# Fitting a nanobody to the helices of a DinB superfamily protein

The surface this nanobody covers is mostly helical: a patch of alanines, glycines and larger hydrophobic side chains, with charged residues among and around them. It belongs to a DinB superfamily protein from unclassified Phycisphaerae.

Target sequence: MHIAKSGITGSFASLQAVLGQLADVLAALNDEQYVRQPVGVIDGSFGGHVRHCLDHCESLCRGAASGLIDYDQRERGTPVETSRTAALAAIASIERSLAALDDAALTLPLRVTTLLAGDRAAITSDSSLGRELAFVLSHTVHHYALLAAICRTLGVPTPARFGFAPSTISYLDSPACAR

Starting nanobody: QVQLQESGGGLVQAGGSLRLSCAASERTDSINKMGWFRQGPGKEREFAAAIYLEIGFTYYADSVKGRFTISRDNDKNTVYLQMNSLKPDDTAVYYCAAGKRYNFYLVNRPSVYDYWGQGTQVTVSS

Computed backbone of the complex, before any changes:
């Protein structure tokens, strides 16, 4: 297993950084909070949203090895939804897989299978690892906005700008906004 | 405030073994990782090994992989570095470090560790 000596370089570092933020939030929760259903706020527990995010990240990593991604085909019955420790282990595993990728991989051609309607046959589309990285990052950030809402109801602090889209962060840090 | 105390250093012949220990001054519920860095004569401090306390995941520098093993006790207050097949190049002051943040992809960087021990000398003679 290669440990990245230079840290955050290349396009995969963005996903690694947001996964690190999630790990730190998980460390601030207890097991009861992780599985609690937030009444009247949003659908699904913290753990349910985490599992969904990590399933997509795992699909991206498998796709980098196989050339095929099906985001709708997920391993069922994993403990990630109900166990903070299992979620932390999954994050560490995903980060190890991402550390093996560099920007040369962004152009890797992929086939992506998607359900457009629940009762219809799936379609398969051409894509690239870089395109799917952008999708998984955006998907993860959207779920983080929901997780931040749950954390507010629990009184659990989150990292600065947790759940902010990369484009929003770039705008907020730009010279035009800083004025 | 967490204080880290190293022990187990000393003089050993090449090919020998030593076991370093690092004890945290209090329960480490706010600490997510602990590790070892080393600094040889005239060299910069470099990463050797780390362990994430709750999940047990370990990370090693390439230079020590297969020879060194990091582990933790059941209470997660103490970590150990078992060093086997020691070489003269392993001679260094070994520093224990602890970090509050996960930072998996930066685990080898000193900047992600919040607490540091004073170091213990390991000398490997030929």
């Amino acid at each position: 297993m290669h440990i990245a000596k230079s840290g955050i370089t290349g396009s995969f570092a963005s996903l690694q950084a947001v996964l690190g933020q999630l790990a730190d939030v998980l460390a601030a929760l207890n097991d009861e909070q992780y599985v609690r259903q937030p009444v009247g706020v949003i659908d699904g527990s913290f753990g349910g949203h985490v599992r969904h995010c990590l399933d997509h990240c795992e699909s991206l990593c498998r796709g980098a090895a196989s050339g095929l991604i099906d985001y709708d085909q997920r391993e069922r019955g994993t403990p990630v939804e109900t166990s903070r420790t299992a979620a932390l282990a999954a994050i560490a595993s995903i980060e190890r897989s991402l550390a093996a990728l560099d920007d040369a991989a962004l152009t890797l051609p992929l086939r992506v299978t998607t359900l457009l309607a629940g009762d219809r046959a799936a379609i398969t589309s051409d894509s690239s690892l870089g395109r799917e990285l952008a999708f998984v990052l955006s998907h993860t950030v959207h779920h983080y906005a929901l997780l931040a809402a749950i954390c507010r109801t629990l009184g659990v602090p989150t990292p600065a700008r947790f759940g902010f889209a990369p484009s929003t962060i770039s705008y907020l840090d730009s010279p035009a906004c800083a004025r | 405030q967490v204080q880290l105390q190293e022990s187990g250093g000393g003089l050993v012949q090449a090919g020998g073994s030593l076991r370093l220990s690092c004890a945290a001054s209090e329960r480490t519920d706010s600490i997510n990782k602990m590790g070892w860095f080393r600094q040889g004569p005239g060299k910069e401090r470099e990463f050797a090994a780390a362990i994430y306390l709750e999940i047990g995941f370990t990370y090693y520098a390439d230079s020590v992989k297969g020879r060194f093993t990091i582990s933790r006790d059941n209470d997660k207050n103490t970590v150990y570095l078992q060093m086997n097949s020691l070489k003269p190049d392993d001679t260094a002051v070994y520093y224990c470090a602890a970090g509050k943040r996960y930072n998996f992809y930066l685990v080898n960087r000193p900047s992600v560790y919040d607490y540091w021990g004073q170091g213990t000398q390991v000398t490997v003679s030929s």

The binder's CDR2 loop lies along the target's helix from R84 to R96. CDR3 shares that helix and also reaches target residues from G7 to D24. Numbering is sequential along each chain, with no antibody scheme applied.

All structures and binding outcomes here are computed rather than measured. Each step edits the parent, the best design up to that point, and is compared with it.

## 1. What does R101->H/Y102->S do?

In CDR3, R101 rests against target D24. Its neighbor Y102 touches target A23 and L88 and makes a backbone hydrogen bond to D24.

Prediction: The variant binds far worse, and the parent stays. No reliable pose emerges. Serine probably leaves the tyrosine's hydrophobic footprint uncovered, though either edit could be responsible.

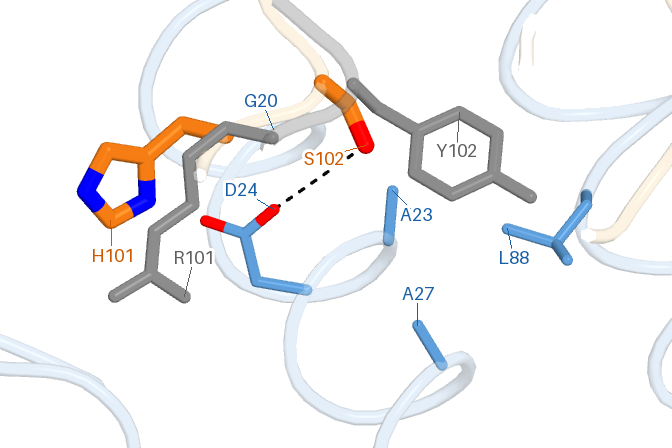
R101->H/Y102->S, with old side chains gray, new ones orange and target residues, including A23, D24 and L88, blue. These views use one predicted model apiece and draw its polar contacts as dashes; the text goes by what most predictions agree on, which may be fewer bonds.

## 2. How does F104->Y fare?

F104, in CDR3, sits against target I91, A92 and E95. Tyrosine adds a hydroxyl to its ring.

Prediction: Binding is expected to be worse, so phenylalanine remains. The tyrosine keeps those contacts and even hydrogen-bonds to the backbone of target L88. That bond may not repay the cost of stripping water from a hydroxyl in a largely nonpolar spot.

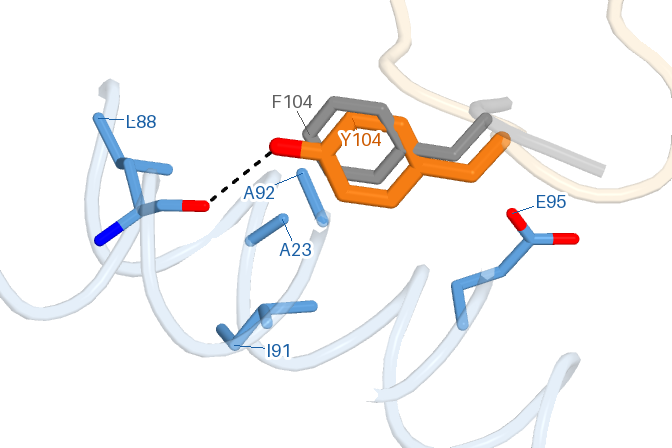
F104->Y beside target L88, I91, A92 and E95.

## 3. What follows from E54->N?

E54, in CDR2, forms a salt bridge with target R84. Asparagine is shorter and neutral.

Prediction: This design is predicted to bind worse and is set aside. Its placement is uncertain, but the loss of the charge pair is the likely cause.

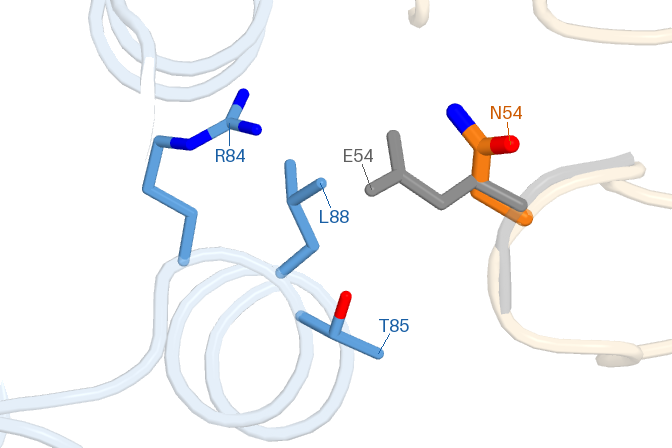
E54->N near target R84, T85 and L88.

## 4. What happens with N32->H/Y105->W?

N32, in CDR1, only grazes target A27. Y105, in CDR3, contacts target I8, Q16 and A17, with a backbone hydrogen bond to E95.

Prediction: Modelled binding is about the same, and the parent is retained. Histidine settles against target A27, while tryptophan meets target Q16, A17 and E95 without the hydrogen bond. Binder R101 gains a salt bridge to target D24, but binder positions 105 and 106 both lose target I8. Gains and losses may cancel.

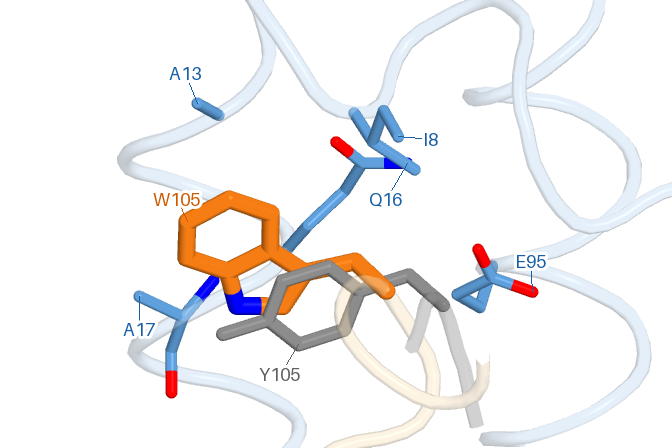
Y105->W among target I8, Q16, A17 and E95.

## 5. Does N32->T/R109->V change binding?

Both binder residues are peripheral: N32 brushes target A27, and R109, in CDR3, skims target K5, G7 and I8.

Prediction: The pair is predicted to bind better and becomes the parent. Neither new residue holds a steady target contact. Elsewhere, binder I55 reaches target A89 and binder R101 bridges to target D24, while binder Y105 loses target I8. Removing a positive charge near target K5 might help, but the contacts give no clear explanation.

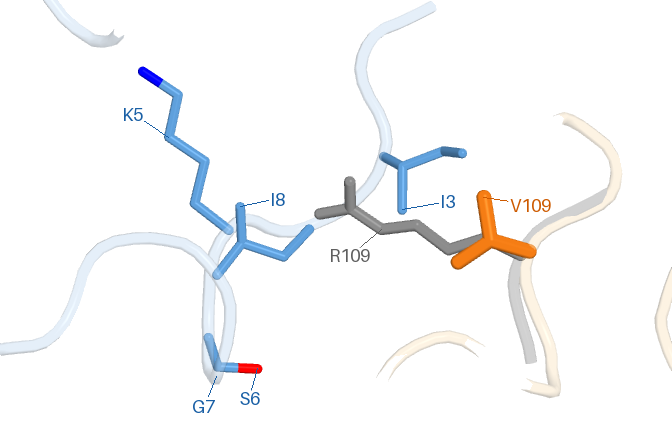
R109->V near target K5, G7 and I8.

## 6. What does Y59->L/Y102->R do?

In this parent, CDR2's Y59 leans on target R96. Binder Y102 still covers target A23 and L88 and bonds through the backbone to D24.

Prediction: Far worse binding is expected, and both edits are dropped. The variant has no dependable pose. Arginine seems a poor match for an alanine and a leucine, although losing the ring at binder position 59 may also matter.

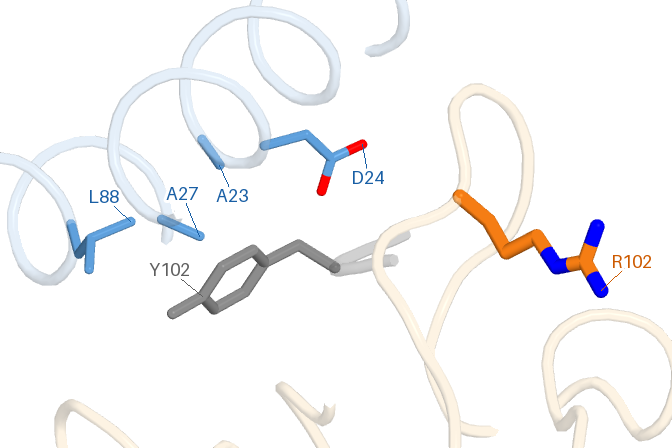
Y102->R laid onto the parent's pose, with target A23, D24 and L88.

## 7. How does Y102->H/P110->D fare?

Binder Y102 lies over target A23 and L88 and is hydrogen-bonded to D24. P110, further along CDR3, has no lasting target contact.

Prediction: The parent stays, as this variant is predicted to bind far worse. It cannot be placed with confidence. Histidine's smaller, more polar ring may cover the patch poorly, and removing proline could loosen the loop.

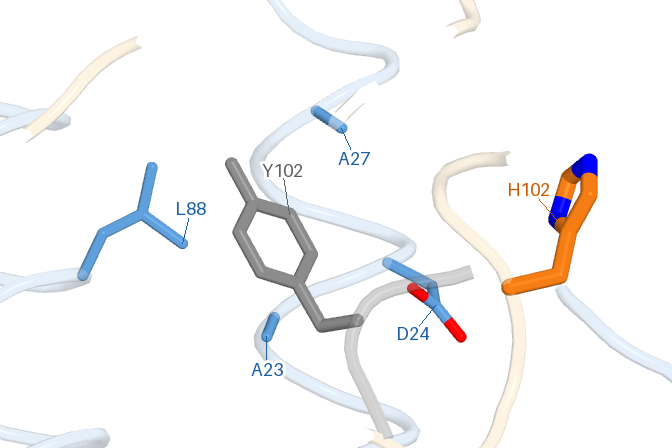
Y102->H overlaid on the parent's pose, beside target A23, D24 and L88.

## 8. What follows from F57->E?

F57, in CDR2, lies across target A89, A92 and R96. The edit trades an aromatic ring for a negative charge.

Prediction: Computed binding is better, and the edit is carried forward. Glutamate gives up the ring's contacts for a salt bridge with target R96, the likely source of the gain. Binder I55 also moves from target A89 to T85, binder Y105 regains target I8, and binder E54 loses a hydrogen bond to target T85.

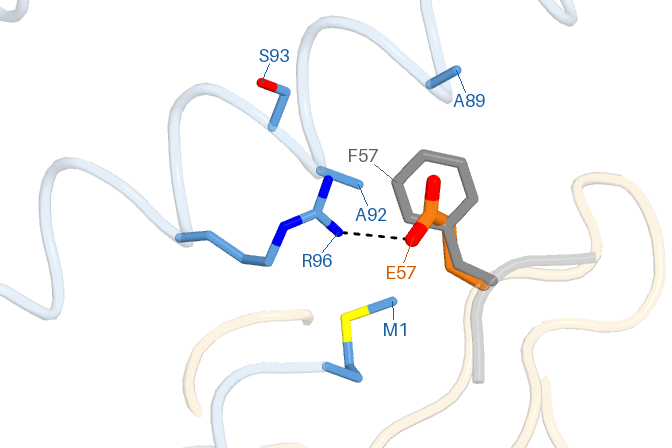
F57->E facing target A89, A92 and R96.

## 9. What happens with Y59->F/R101->L?

Binder Y59 touches target R96, while binder R101 lies against target D24 and forms a salt bridge with it.

Prediction: The pair is predicted to bind worse and is not kept. Both new side chains touch the same partners, but leucine cannot pair with a charge. Added contacts, from binder E57, Y102 and F104 to target A92, A27 and A23 respectively, do not compensate. Depriving target D24 of a polar side chain is a plausible cost, though the missing tyrosine hydroxyl could contribute.

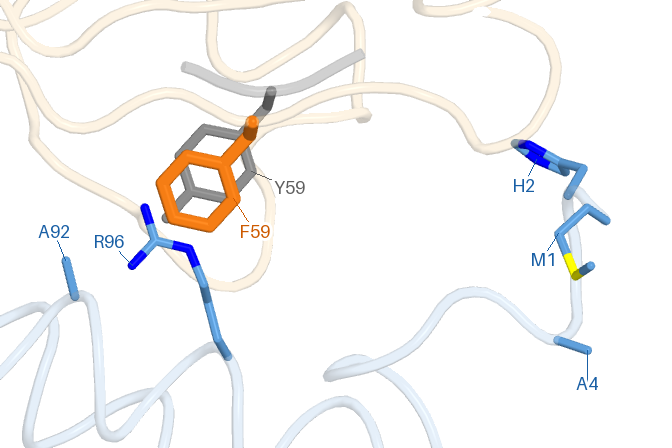
Y59->F near target A92 and R96.

## 10. Does I55->Y/Y102->F change binding?

I55, in CDR2, nestles against target T85 and L88. Binder Y102 shares that leucine, along with its contacts to target A23 and D24.

Prediction: Binding comes out far worse in the model, leaving the parent in place. With no trustworthy pose, the cause is open: a ring may crowd binder position 55, or the hydroxyl of Y102 may matter more than its contacts suggest.

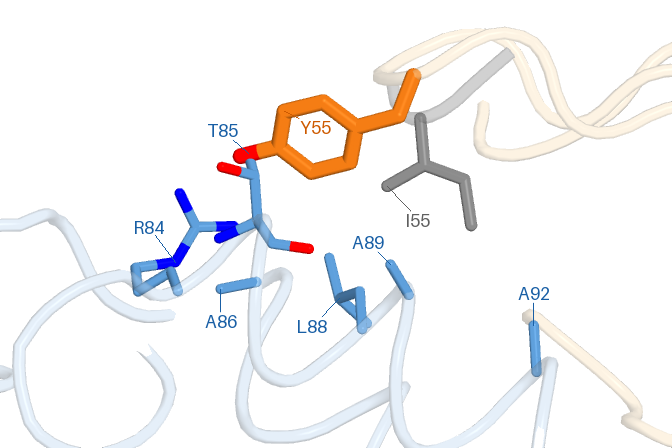
I55->Y placed on the parent's pose, with target T85, L88 and A89.

## 11. What does E54->N/F104->Y do?

Binder E54 pairs with target R84 and touches T85. Binder F104 sits on target I91, A92 and E95.

Prediction: Together these edits are predicted to bind far worse, and neither is adopted. The pose is unresolved. Each was unfavorable alone in an earlier parent, so their costs probably accumulate.

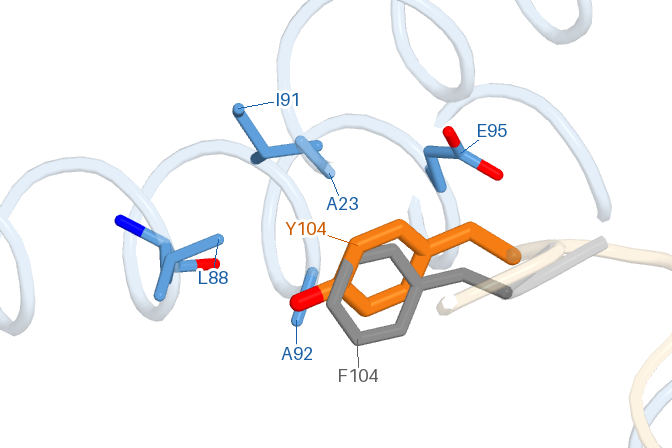
F104->Y superimposed on the parent's pose, among target I91, A92 and E95.

## 12. How does D29->S/R101->N fare?

D29, in CDR1, makes no persistent target contact. Binder R101 holds its salt bridge to target D24.

Prediction: Better binding is expected, making this the new parent. Asparagine stays against target D24 and hydrogen-bonds to it, while serine finds no steady partner. A neutral polar contact apparently can serve here. Removing the CDR1 charge might also help, so neither edit gets sole credit.

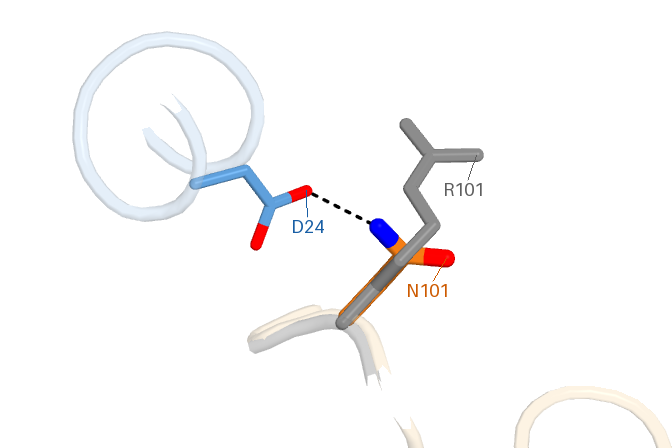
R101->N next to target D24.

## 13. What follows from E57->A/F104->W?

Binder E57 touches target A92 and bridges to R96. Binder F104 contacts target I91, A92 and E95.

Prediction: The variant is predicted to bind far worse and is discarded. Alanine scarcely reaches target A92 and R96, whereas tryptophan keeps the phenylalanine's partners. Binder E54 adds a hydrogen bond to target T85 and contact with L88. The lost salt bridge is a likely cost, and the larger ring may add strain.

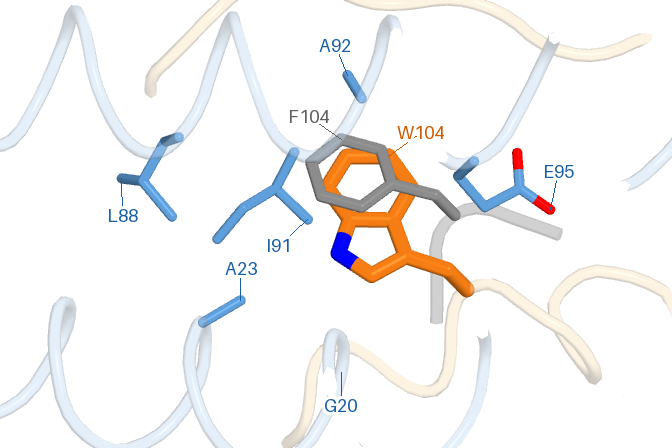
F104->W beside target I91, A92 and E95.

## 14. What happens with N101->R/N103->P?

Binder N101 hydrogen-bonds to target D24, and its edit restores the original arginine. N103, also in CDR3, has no stable target contact.

Prediction: This design is predicted to bind better and takes over as parent. The pose shifts, arginine recovers the salt bridge, and proline rests on target G20. Binder Y102 gains contact with target A27, and binder Y105 with target E95. Proline may stiffen the loop while filling the space above a glycine, though it is not tested alone.

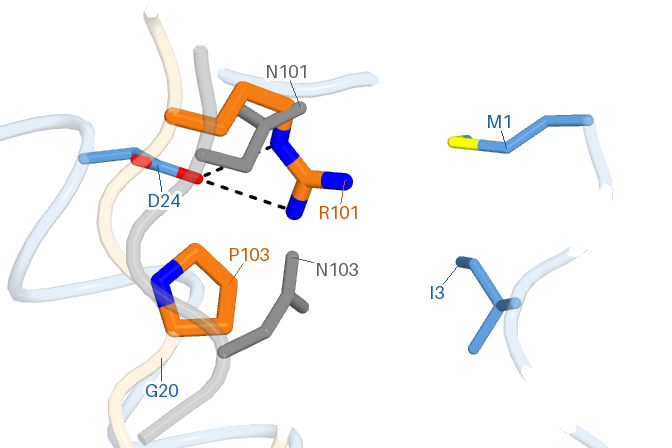
N101->R/N103->P with target G20 and D24.

## 15. Does E54->R/Y59->S change binding?

Binder E54 bridges to target R84 and touches T85, while binder Y59 lies against target R96.

Prediction: Modelled binding is far worse, so the parent stands. No convincing pose is found. Arginine would probably repel target R84, and serine offers much less surface than tyrosine, but the two effects cannot be separated.

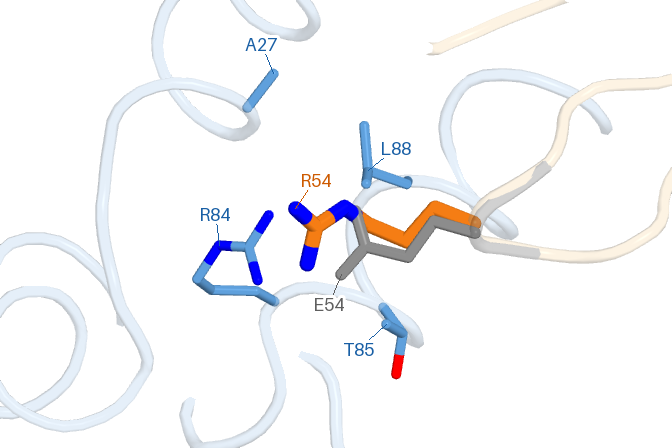
E54->R laid onto the parent's pose, near target R84, T85 and L88.

## What this target wants

The best design comes from step 14. It carries D29->S/N32->T/F57->E/N103->P/R109->V and is predicted to bind far better than the start, with a confidently modelled interface.

Final sequence: QVQLQESGGGLVQAGGSLRLSCAASERTSSITKMGWFRQGPGKEREFAAAIYLEIGETYYADSVKGRFTISRDNDKNTVYLQMNSLKPDDTAVYYCAAGKRYPFYLVNVPSVYDYWGQGTQVTVSS

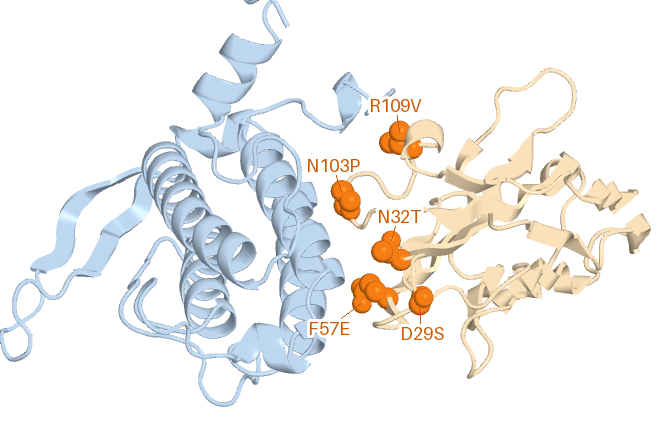
The final complex, with the target pale blue, the binder pale orange and side chains that differ from the start as orange spheres.

The predictions favor a closely fitted hydrophobic center flanked by matched charges. In CDR2, that means glutamates at 54 and 57 facing target R84 and R96, each supported by a single-edit comparison. Binder I55 covers target T85 and L88, while binder T58 and Y59 add a backbone hydrogen bond and packing to target R96.

In CDR3, they favor a polar partner for target D24 at 101, either arginine or asparagine. Tyrosine at 102 covers target A23, A27 and L88, proline at 103 sits over target G20, and phenylalanine at 104 meets target I91, A92 and E95. Position 105 holds an aromatic ring against target Q16 and A17, and tryptophan appears tolerated there.

The predictions argue against removing either glutamate or adding a hydroxyl to binder F104. Every variant that replaces binder Y102 is predicted to bind far worse, although each carries a second edit. With the same caveat, leucine at 101, tryptophan at 104, tyrosine at 55 and replacements of Y59 are best avoided in the binder.